The target is a MerR-family DNA-binding transcriptional regulator from Bacillota.

Target sequence: MEIRKTKEEIFIVLYKVKEIADMAGVSVRTLHHYDKIGLLKPNEVNESGYRFYTLESLEKLQQILFFKELDFNLHEIKEMIEKSDFDRKEALKDQKKLLEKN

Starting minibinder sequence: SMRRLIRIMFRKMAHFALLQLERHGASDESIDRMKNLIEKYRDMEDEEGEEAMREFIEIAKDVKDELPEELKEKIERLIAFGEALIEADEEMQ

A model of the two together, with the target as the first chain:
């Protein structure tokens, strides 16, 4: 477990790939595969190639695992997550523009 | 929390259903119902998650028959999952 201080003085806890795998009950190989196909990317990869994740990453991994248990394939899961994330991002931009107008 | 989980799952499940309706040429009425549902709850709070999920379930039950059998079965699993989440949330009240 690593703690990093951002420029806004917010602390972010970073976990190594094995720590996240153990917490979610999956293999390190599974997380490497999810990174390779773009389903779950680490927050950071250091110069030695070690992958680091956040608690937000763990939450997303748990969502992925729920849909796997419902017999969705990884392509379907990736599509639904990406579309939902895009719409949430656009909604936040619309709210920000509205507040600036006022 | 269970309400946060319901909100998150609603968004993923509704977007999956919309993508399949569009991809498989469902009626404009069915596509618009799902689009309007997603828009209605874009800025929802956790407390609205159960209401959003109930509306998803209602719409999904109506529109699943416009999809190929394999996708219909997946929508049925999403419906059952949503019902289970609502039941769990109410038991925690």
């Amino acid at each position: 477990m690593e703690i990093r201080k951002t420029k806004e003085e917010i602390f972010i806890v970073l976990y190594k790939v094995k720590e996240i795998a153990d917490m979610a009950g999956v293999s390190v190989r599974t997380l490497h595969h999810y990174d390779k196909i773009g389903l779950l990317k680490p927050n950071e990869v250091n110069e030695s190639g070690y992958r680091f994740y956040t608690l937000e990453s763990l939450e997303k991994l748990q969502q992925i695992l729920f849909f796997k248990e419902l017999d969705f394939n990884l392509h379907e899961i990736k599509e639904m997550i990406e579309k939902s994330d895009f719409d949430r991002k656009e909604a936040l931009k619309d709210q920000k523009k509205l507040l600036e107008k006022n | 929390s269970m309400r946060r989980l319901i909100r998150i799952m609603f968004r993923k499940m509704a977007h999956f259903a919309l993508l399949q309706l569009e991809r498989h040429g469902a009626s404009d009425e069915s596509i618009d119902r799902m689009k309007n549902l997603i828009e209605k709850y874009r800025d929802m709070e956790d407390e609205e998650g159960e209401e959003a999920m109930r509306e998803f379930i209602e719409i999904a039950k109506d529109v699943k028959d416009e999809l190929p059998e394999e996708l219909k079965e997946k929508i049925e699993r999403l419906i059952a999952f949503g019902e289970a989440l609502i039941e769990a949330d109410e038991e925690m009240q």

All structures and outcomes described here are model predictions, untested by experiment.

## Trial 1

Binder histidine 15, in helix 1, is changed to lysine. The histidine rests against target Lys83, Ser84 and Asp87 and hydrogen-bonds to Asp87. The variant underperforms the starting design in silico and is dropped. The model cannot place it reliably, so the cause is uncertain, but lysine may lose the fit of the ring while bringing a positive charge near target Lys83.

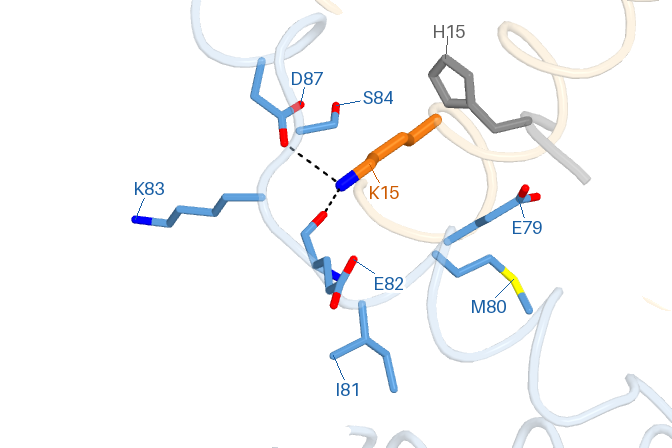
Histidine 15 (gray) to lysine (orange), with target residues in blue, including Lys83, Ser84 and Asp87. These views use one predicted model apiece and draw its polar contacts as dashes; the description keeps to bonds found in a majority of the models.

## Trial 2

The substitution is aspartate 43 to glutamate, at a binder loop position that hydrogen-bonds to target Gln95. The predicted effect is neutral, and the starting design is retained. Glu43 makes no lasting contact with the target, which suggests that the bond to Gln95 contributes little.

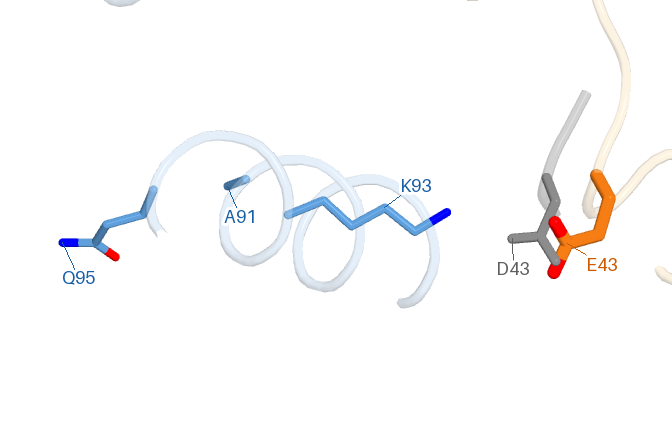
Aspartate 43 to glutamate, with target Ala91, Lys93 and Gln95.

## Trial 3

In binder helix 1, leucine 5, which lies against target Phe66, is changed to lysine. By the model, this variant is less likely to bind than the starting design, and leucine stays. No dependable bound structure emerges. A charged side chain is probably a poorer cover for an aromatic ring than a nonpolar one.

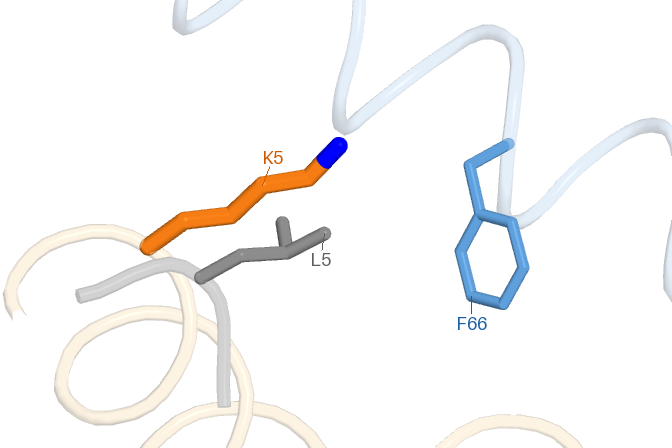
Leucine 5 to lysine, beside target Phe66.

## Trial 4

This trial changes arginine 42 to asparagine in the binder loop. The arginine hydrogen-bonds to the backbone of target Asp87 and leans on Ala91. The variant performs on a par with the starting design in silico and is not adopted. Asn42 only grazes Ala91, so the arginine's contacts appear dispensable in this design.

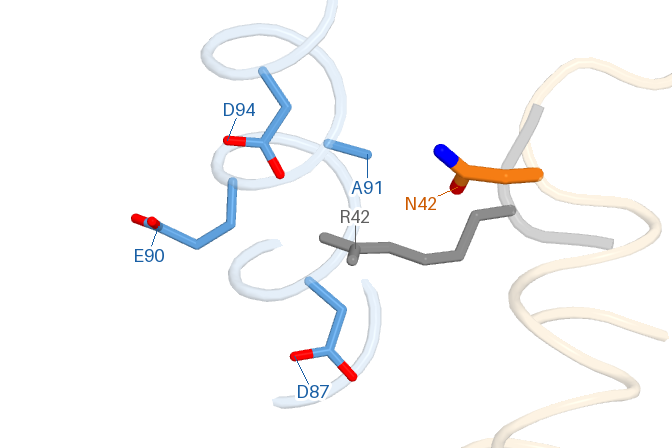
Arginine 42 to asparagine, with target Asp87, Glu90, Ala91 and Asp94.

## Trial 5

Binder leucine 19, a helix 1 residue in contact with target Glu79, is changed to glutamine. The predicted effect is strongly negative, leaving the starting sequence as the best design so far. The modelled complex is too uncertain to interpret. Leucine may fit against the methylene groups of the glutamate in a way that a polar amide cannot, since even a charged residue offers some nonpolar surface.

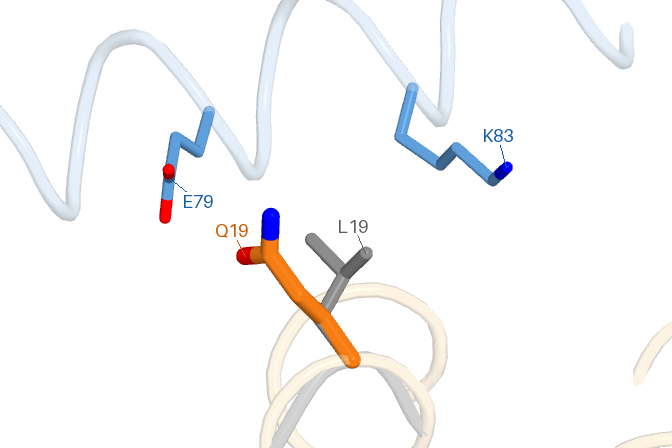
Leucine 19 to glutamine, overlaid on the earlier design's pose, with target Glu79 and Lys83.

## Trial 6

The substitution is lysine 12 to arginine, in binder helix 1. The lysine sits among target Phe67, Met80, Ile81 and Ser84 and hydrogen-bonds to Ser84. The variant far outperforms the starting design in silico and becomes the best design so far, so Arg12 is carried forward.

Arg12 retains the bond to Ser84 and the contacts with Phe67 and Ile81, though not Met80. It adds hydrogen bonds to target Gln63 and the Ile81 backbone, and a salt bridge to Asp85. Elsewhere, binder Arg42 gains a salt bridge to target Asp94, and binder Met9 loses contact with target Phe66. The likely advantage is that the broad guanidinium group engages several polar partners at once while the side chain still lies along nonpolar surface.

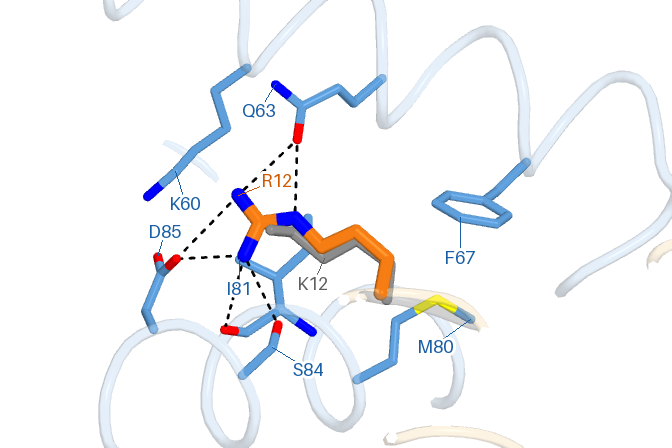
Lysine 12 to arginine, with target residues including Gln63, Phe67, Ile81, Ser84 and Asp85.

## Trial 7

In binder helix 4, leucine 78 is changed to tyrosine. The leucine nestles against target Phe67 and Phe72. The model finds the variant much less likely to bind than the best design so far, and it is discarded. Its placement on the target is unresolved. Tyrosine may be too bulky for the space beside these rings, or may bury its hydroxyl without a partner.

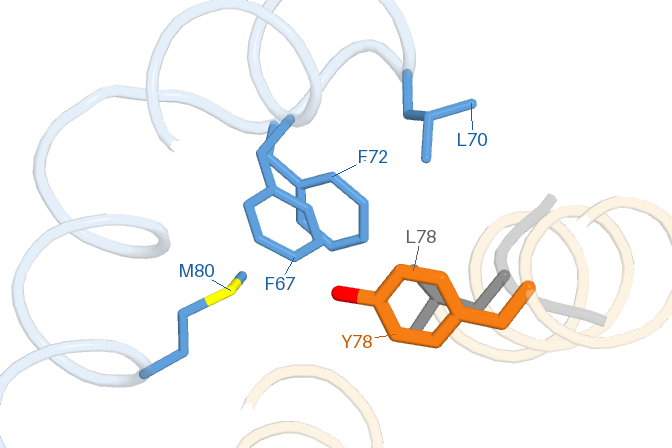
Leucine 78 to tyrosine, with target Phe67, Leu70, Phe72 and Met80.

## Trial 8

Binder lysine 74, also in helix 4, is changed to phenylalanine. The lysine runs along target Phe72 and Glu76 and forms a salt bridge with the latter. The substitution has a large negative predicted effect and is not kept. The model offers no trustworthy complex, but phenylalanine cannot pair with Glu76, and its rigid ring may not fit where the flexible lysine does.

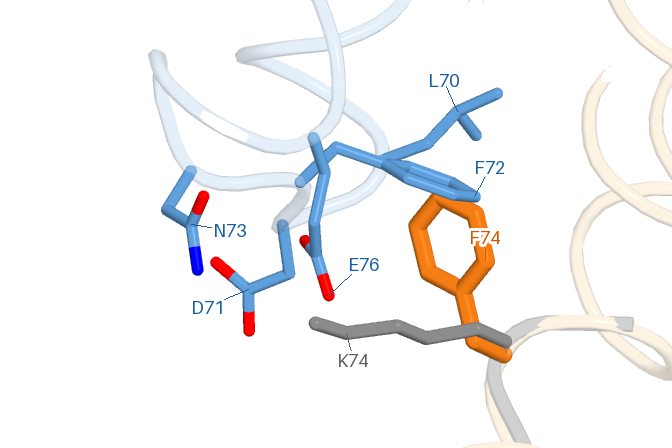
Lysine 74 to phenylalanine, overlaid on the earlier design's pose, with target residues including Phe72 and Glu76.

## Trial 9

This trial changes binder arginine 12 to serine. The arginine has polar bonds to target Gln63, Ser84, Asp85 and the Ile81 backbone, and rests on Phe67 and Ile81. In silico, the variant underperforms the best design so far, so arginine remains. Ser12 hydrogen-bonds to Gln63 and touches Phe67 and Met80, while binder Phe16 loses contact with target Glu76. Serine is presumably too short to link Gln63 with Ser84 and Asp85.

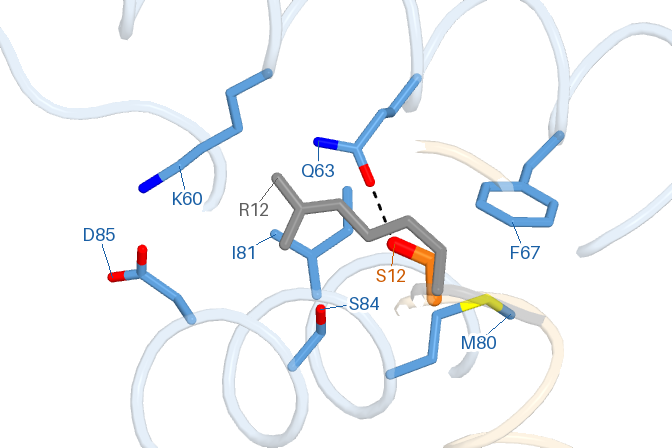
Arginine 12 to serine, with target residues including Gln63, Phe67, Met80, Ser84 and Asp85.

## Trial 10

Binder glutamate 91, in helix 4, has no persistent contact with the target and is changed to alanine. By the model, the variant is about as likely to bind as the best design so far, which stays unchanged. Ala91 does not engage the target either, consistent with a position outside the interface.

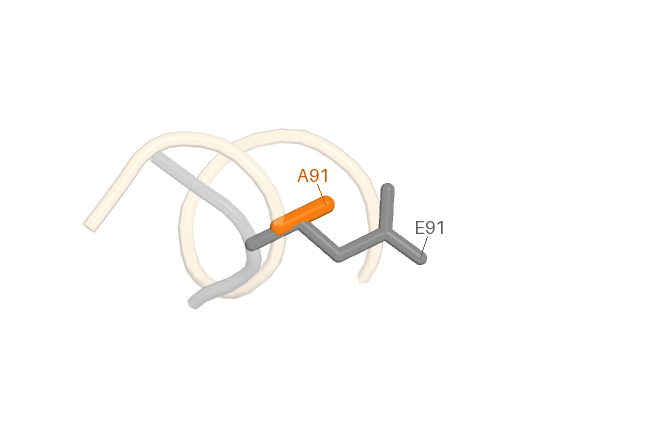
Glutamate 91 to alanine, with no target residue near enough to be drawn.

## Trial 11

The substitution is aspartate 43 to asparagine, in the binder loop. In the best design so far, which carries Arg12, this aspartate forms a salt bridge with target Arg88. The predicted effect is positive, and Asn43 is carried forward with Arg12.

The asparagine hydrogen-bonds to Arg88 in place of the salt bridge. That exchange does not by itself explain the gain. One possibility is that a neutral amide is better tolerated near target Asp87 and Asp94. This would fit the lack of benefit from glutamate in trial 2, although that trial used the starting design.

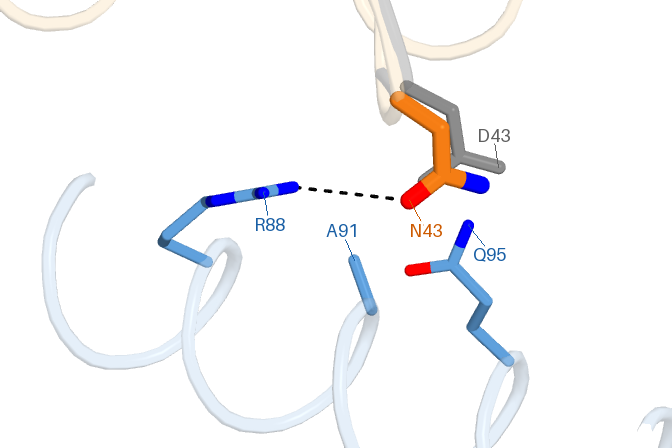
Aspartate 43 to asparagine, with target Arg88, Ala91 and Gln95.

## Trial 12

Binder arginine 77, in helix 4, is changed to leucine. The arginine forms a salt bridge with target Asp71 and a hydrogen bond to the Leu70 backbone. The variant underperforms the best design so far by a wide margin in silico and is set aside. Leu77 loses these bonds and only brushes Leu70. In helix 1, binder Leu5 loses contact with target Phe66, as do binder Ile8 and Met9 with target Gln63. The arginine may therefore help seat the binder as a whole.

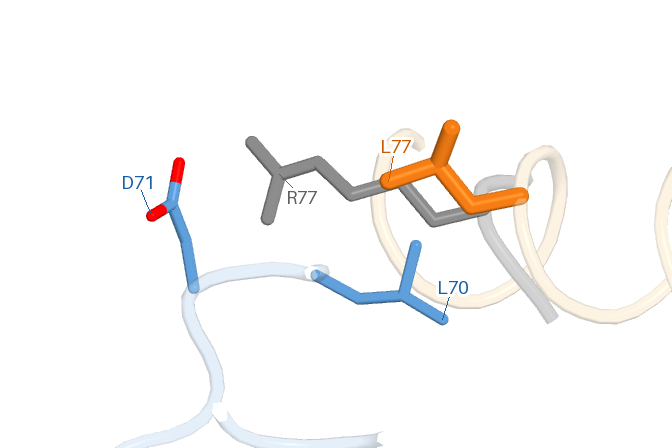
Arginine 77 to leucine, with target Leu70 and Asp71.

## Trial 13

In binder helix 4, phenylalanine 81, which covers target Phe66 and Leu70, is changed to isoleucine. Binding is less likely than for the best design so far, by the model, and phenylalanine is retained. Ile81 reaches the same residues, but binder Leu5 no longer touches target Phe66, and binder Ile8 and Met9 part from target Gln63. A smaller, branched side chain probably fills this hydrophobic patch less completely.

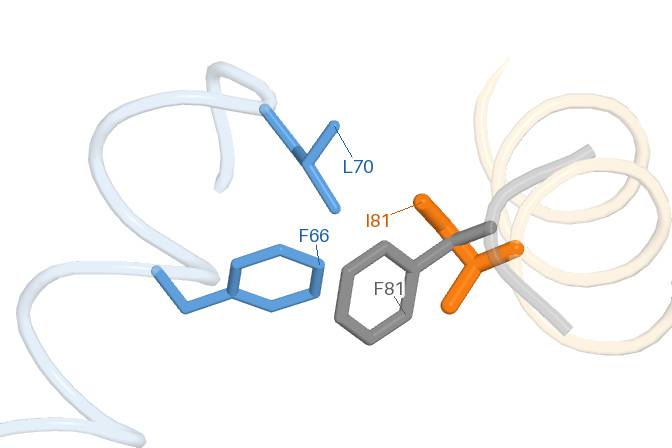
Phenylalanine 81 to isoleucine, with target Phe66 and Leu70.

## Trial 14

This trial changes binder arginine 77 to tyrosine, replacing the side chain that bonds to target Asp71 and the Leu70 backbone. The predicted effect is sharply negative, and the best design so far stands. Tyr77 makes only marginal contact with Leu70, and the same helix 1 contacts disappear as in trial 12. Since neither leucine nor a large side chain with a hydroxyl replaces arginine, its charge and hydrogen-bonding geometry seem to be what matter.

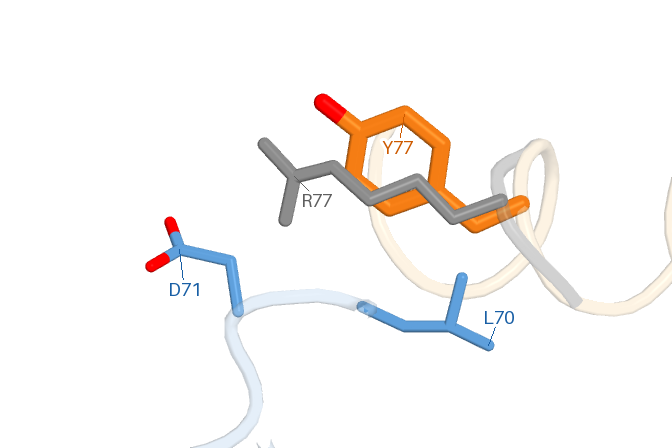
Arginine 77 to tyrosine, with target Leu70 and Asp71.

## Trial 15

Binder phenylalanine 81, whose ring meets target Phe66 and Leu70, is changed to leucine. This variant underperforms the best design so far in silico and is not kept. Leu81 has the same partners, so the contacts alone do not account for the result. Together with the isoleucine variant, it suggests that the size or flat aromatic face of phenylalanine adds something beyond hydrophobicity.

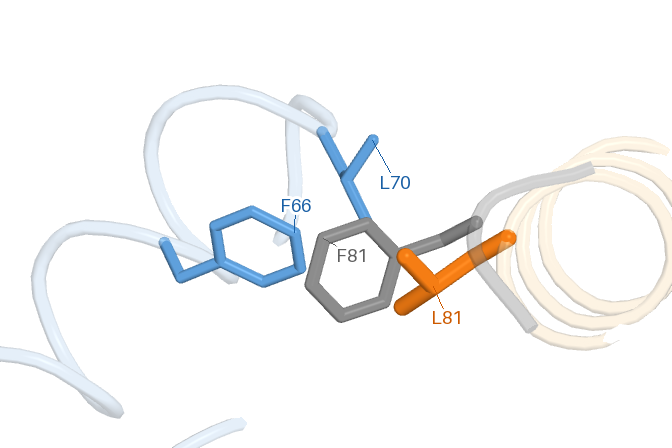
Phenylalanine 81 to leucine, with target Phe66 and Leu70.

## Trial 16

The substitution is leucine 78 to histidine, where the binder meets target Phe67 and Phe72. By the model, the variant is far less likely to bind than the best design so far, and leucine stays. No reliable binding arrangement is found. Histidine and tyrosine both bring a rigid ring with polar atoms into a nonpolar site, which may explain their similar outcomes better than size alone.

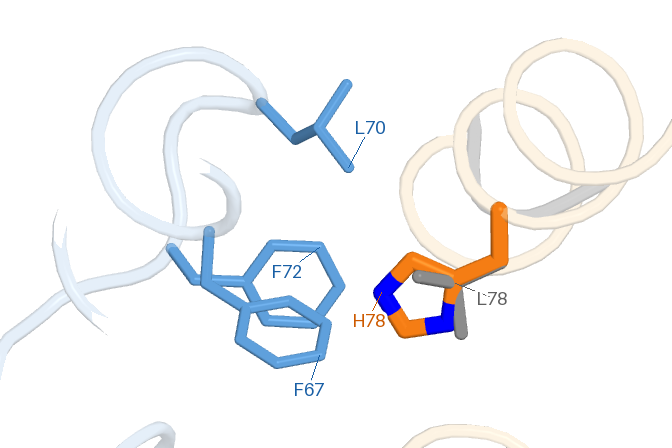
Leucine 78 to histidine, overlaid on the earlier design's pose, with target Phe67, Leu70 and Phe72.

## Trial 17

Binder methionine 13, which extends from helix 1 to target Phe67, is changed to tryptophan. The variant greatly underperforms the best design so far in silico and is dropped. The model does not settle on a complex. A plausible cause is that the large indole ring crowds a space to which flexible methionine can adapt.

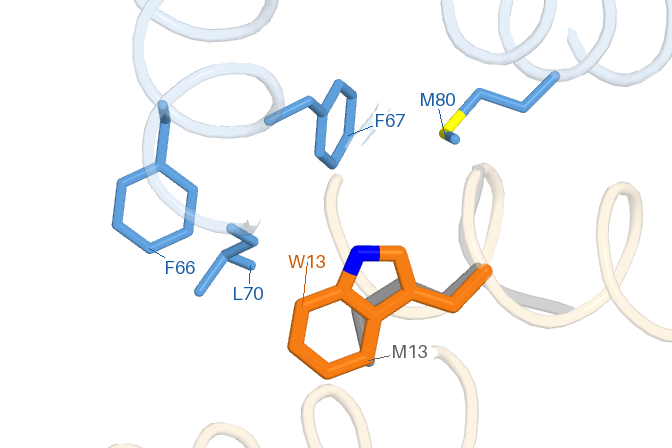
Methionine 13 to tryptophan, with target Phe66, Phe67, Leu70 and Met80.

## Trial 18

The same binder methionine 13, in contact with target Phe67, is changed to alanine. The predicted effect is negative, so methionine is retained. Ala13 has no stable contact with the target. Binder Leu5 also loses target Phe66, and binder Met9 loses target Gln63. Alanine probably leaves a gap, and with the tryptophan result this points to a preference for intermediate size.

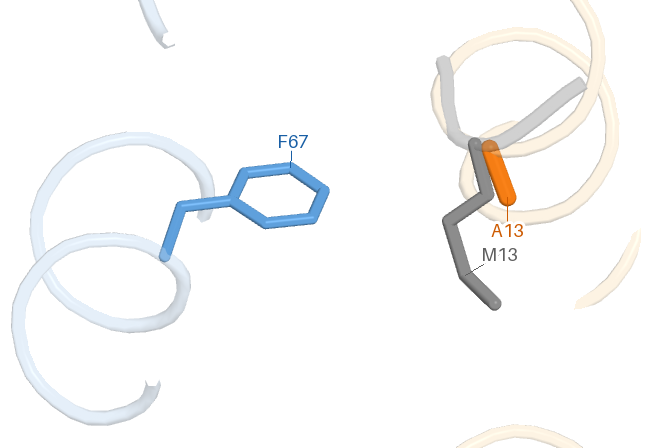
Methionine 13 to alanine, beside target Phe67.

## Trial 19

Binder arginine 12 is changed to tyrosine. In the best design so far, the arginine hydrogen-bonds to target Gln63 and Ser84, lies against Phe67 and Ile81, and pairs with Asp85. The model rates the variant as less likely to bind, and it is not adopted.

Tyr12 hydrogen-bonds to Gln63 and contacts Gln63, Phe67, Met80, Ile81 and Ser84, but lacks the bonds to Ser84 and Asp85. Binder Arg11 also loses contact with target Arg88, and binder Arg77 loses its salt bridge to target Asp71. Lysine, serine and tyrosine all miss Asp85, which suggests that arginine's polar network matters more than broad packing or charge alone.

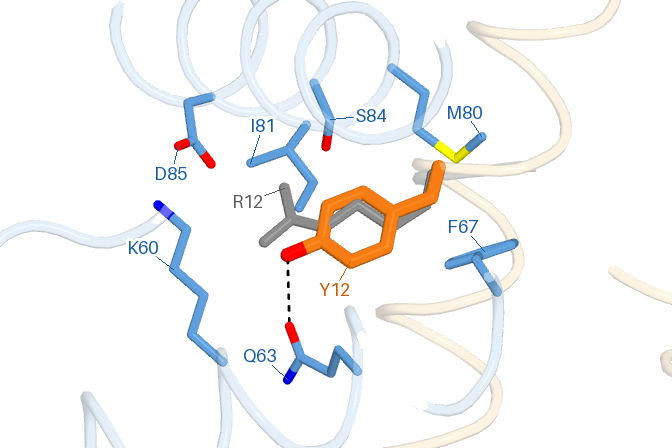
Arginine 12 to tyrosine, with target residues including Gln63, Phe67, Met80, Ile81, Ser84 and Asp85.

## Final design

The best design overall carries lysine 12 to arginine and aspartate 43 to asparagine. It far outperforms the starting design in silico, and its interface is predicted with confidence.

Final sequence: SMRRLIRIMFRRMAHFALLQLERHGASDESIDRMKNLIEKYRNMEDEEGEEAMREFIEIAKDVKDELPEELKEKIERLIAFGEALIEADEEMQ

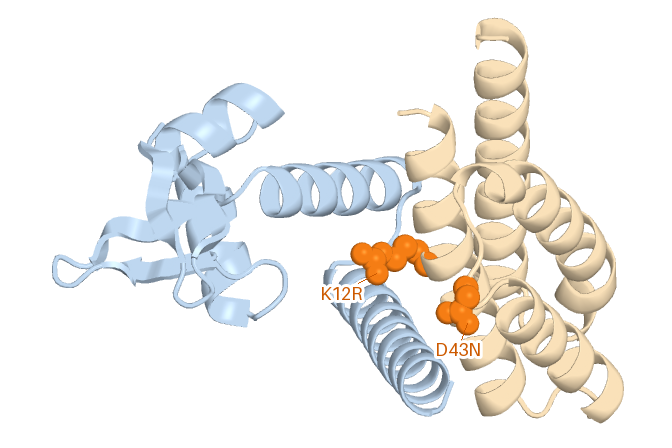
The final complex, with the target in pale blue, the binder in pale orange and the substituted side chains, Arg12 and Asn43, as orange spheres.

## What the predictions favor

The predictions favor a binder whose helices 1 and 4 cover target Phe66, Phe67, Leu70 and Phe72 with closely fitting nonpolar side chains. Among the residues tried, these are leucine at binder positions 5 and 78, methionine at 13 and phenylalanine at 81. Further along helix 1, histidine is preferred to lysine at 15, and leucine is strongly preferred to glutamine at 19.

Around this patch, the model favors long basic side chains with specific partners. Binder Arg12 links target Gln63, Ser84 and Asp85, binder Arg77 holds target Asp71 and the Leu70 backbone, and binder Lys74 pairs with target Glu76. In the loop, neutral Asn43 is preferred to aspartate opposite target Arg88. Binder position 91 tolerates alanine, and position 42 tolerates asparagine in the starting design. Other contacting binder residues, such as Arg4, Phe16 and Arg23, are not varied, so their importance is unknown.

The changes to avoid, by these predictions, are lysine at binder position 5 or 15, polar rings at 78, a much larger or smaller side chain at 13, branched aliphatic replacements for Phe81, and uncharged residues in place of the salt bridges at 12, 74 and 77.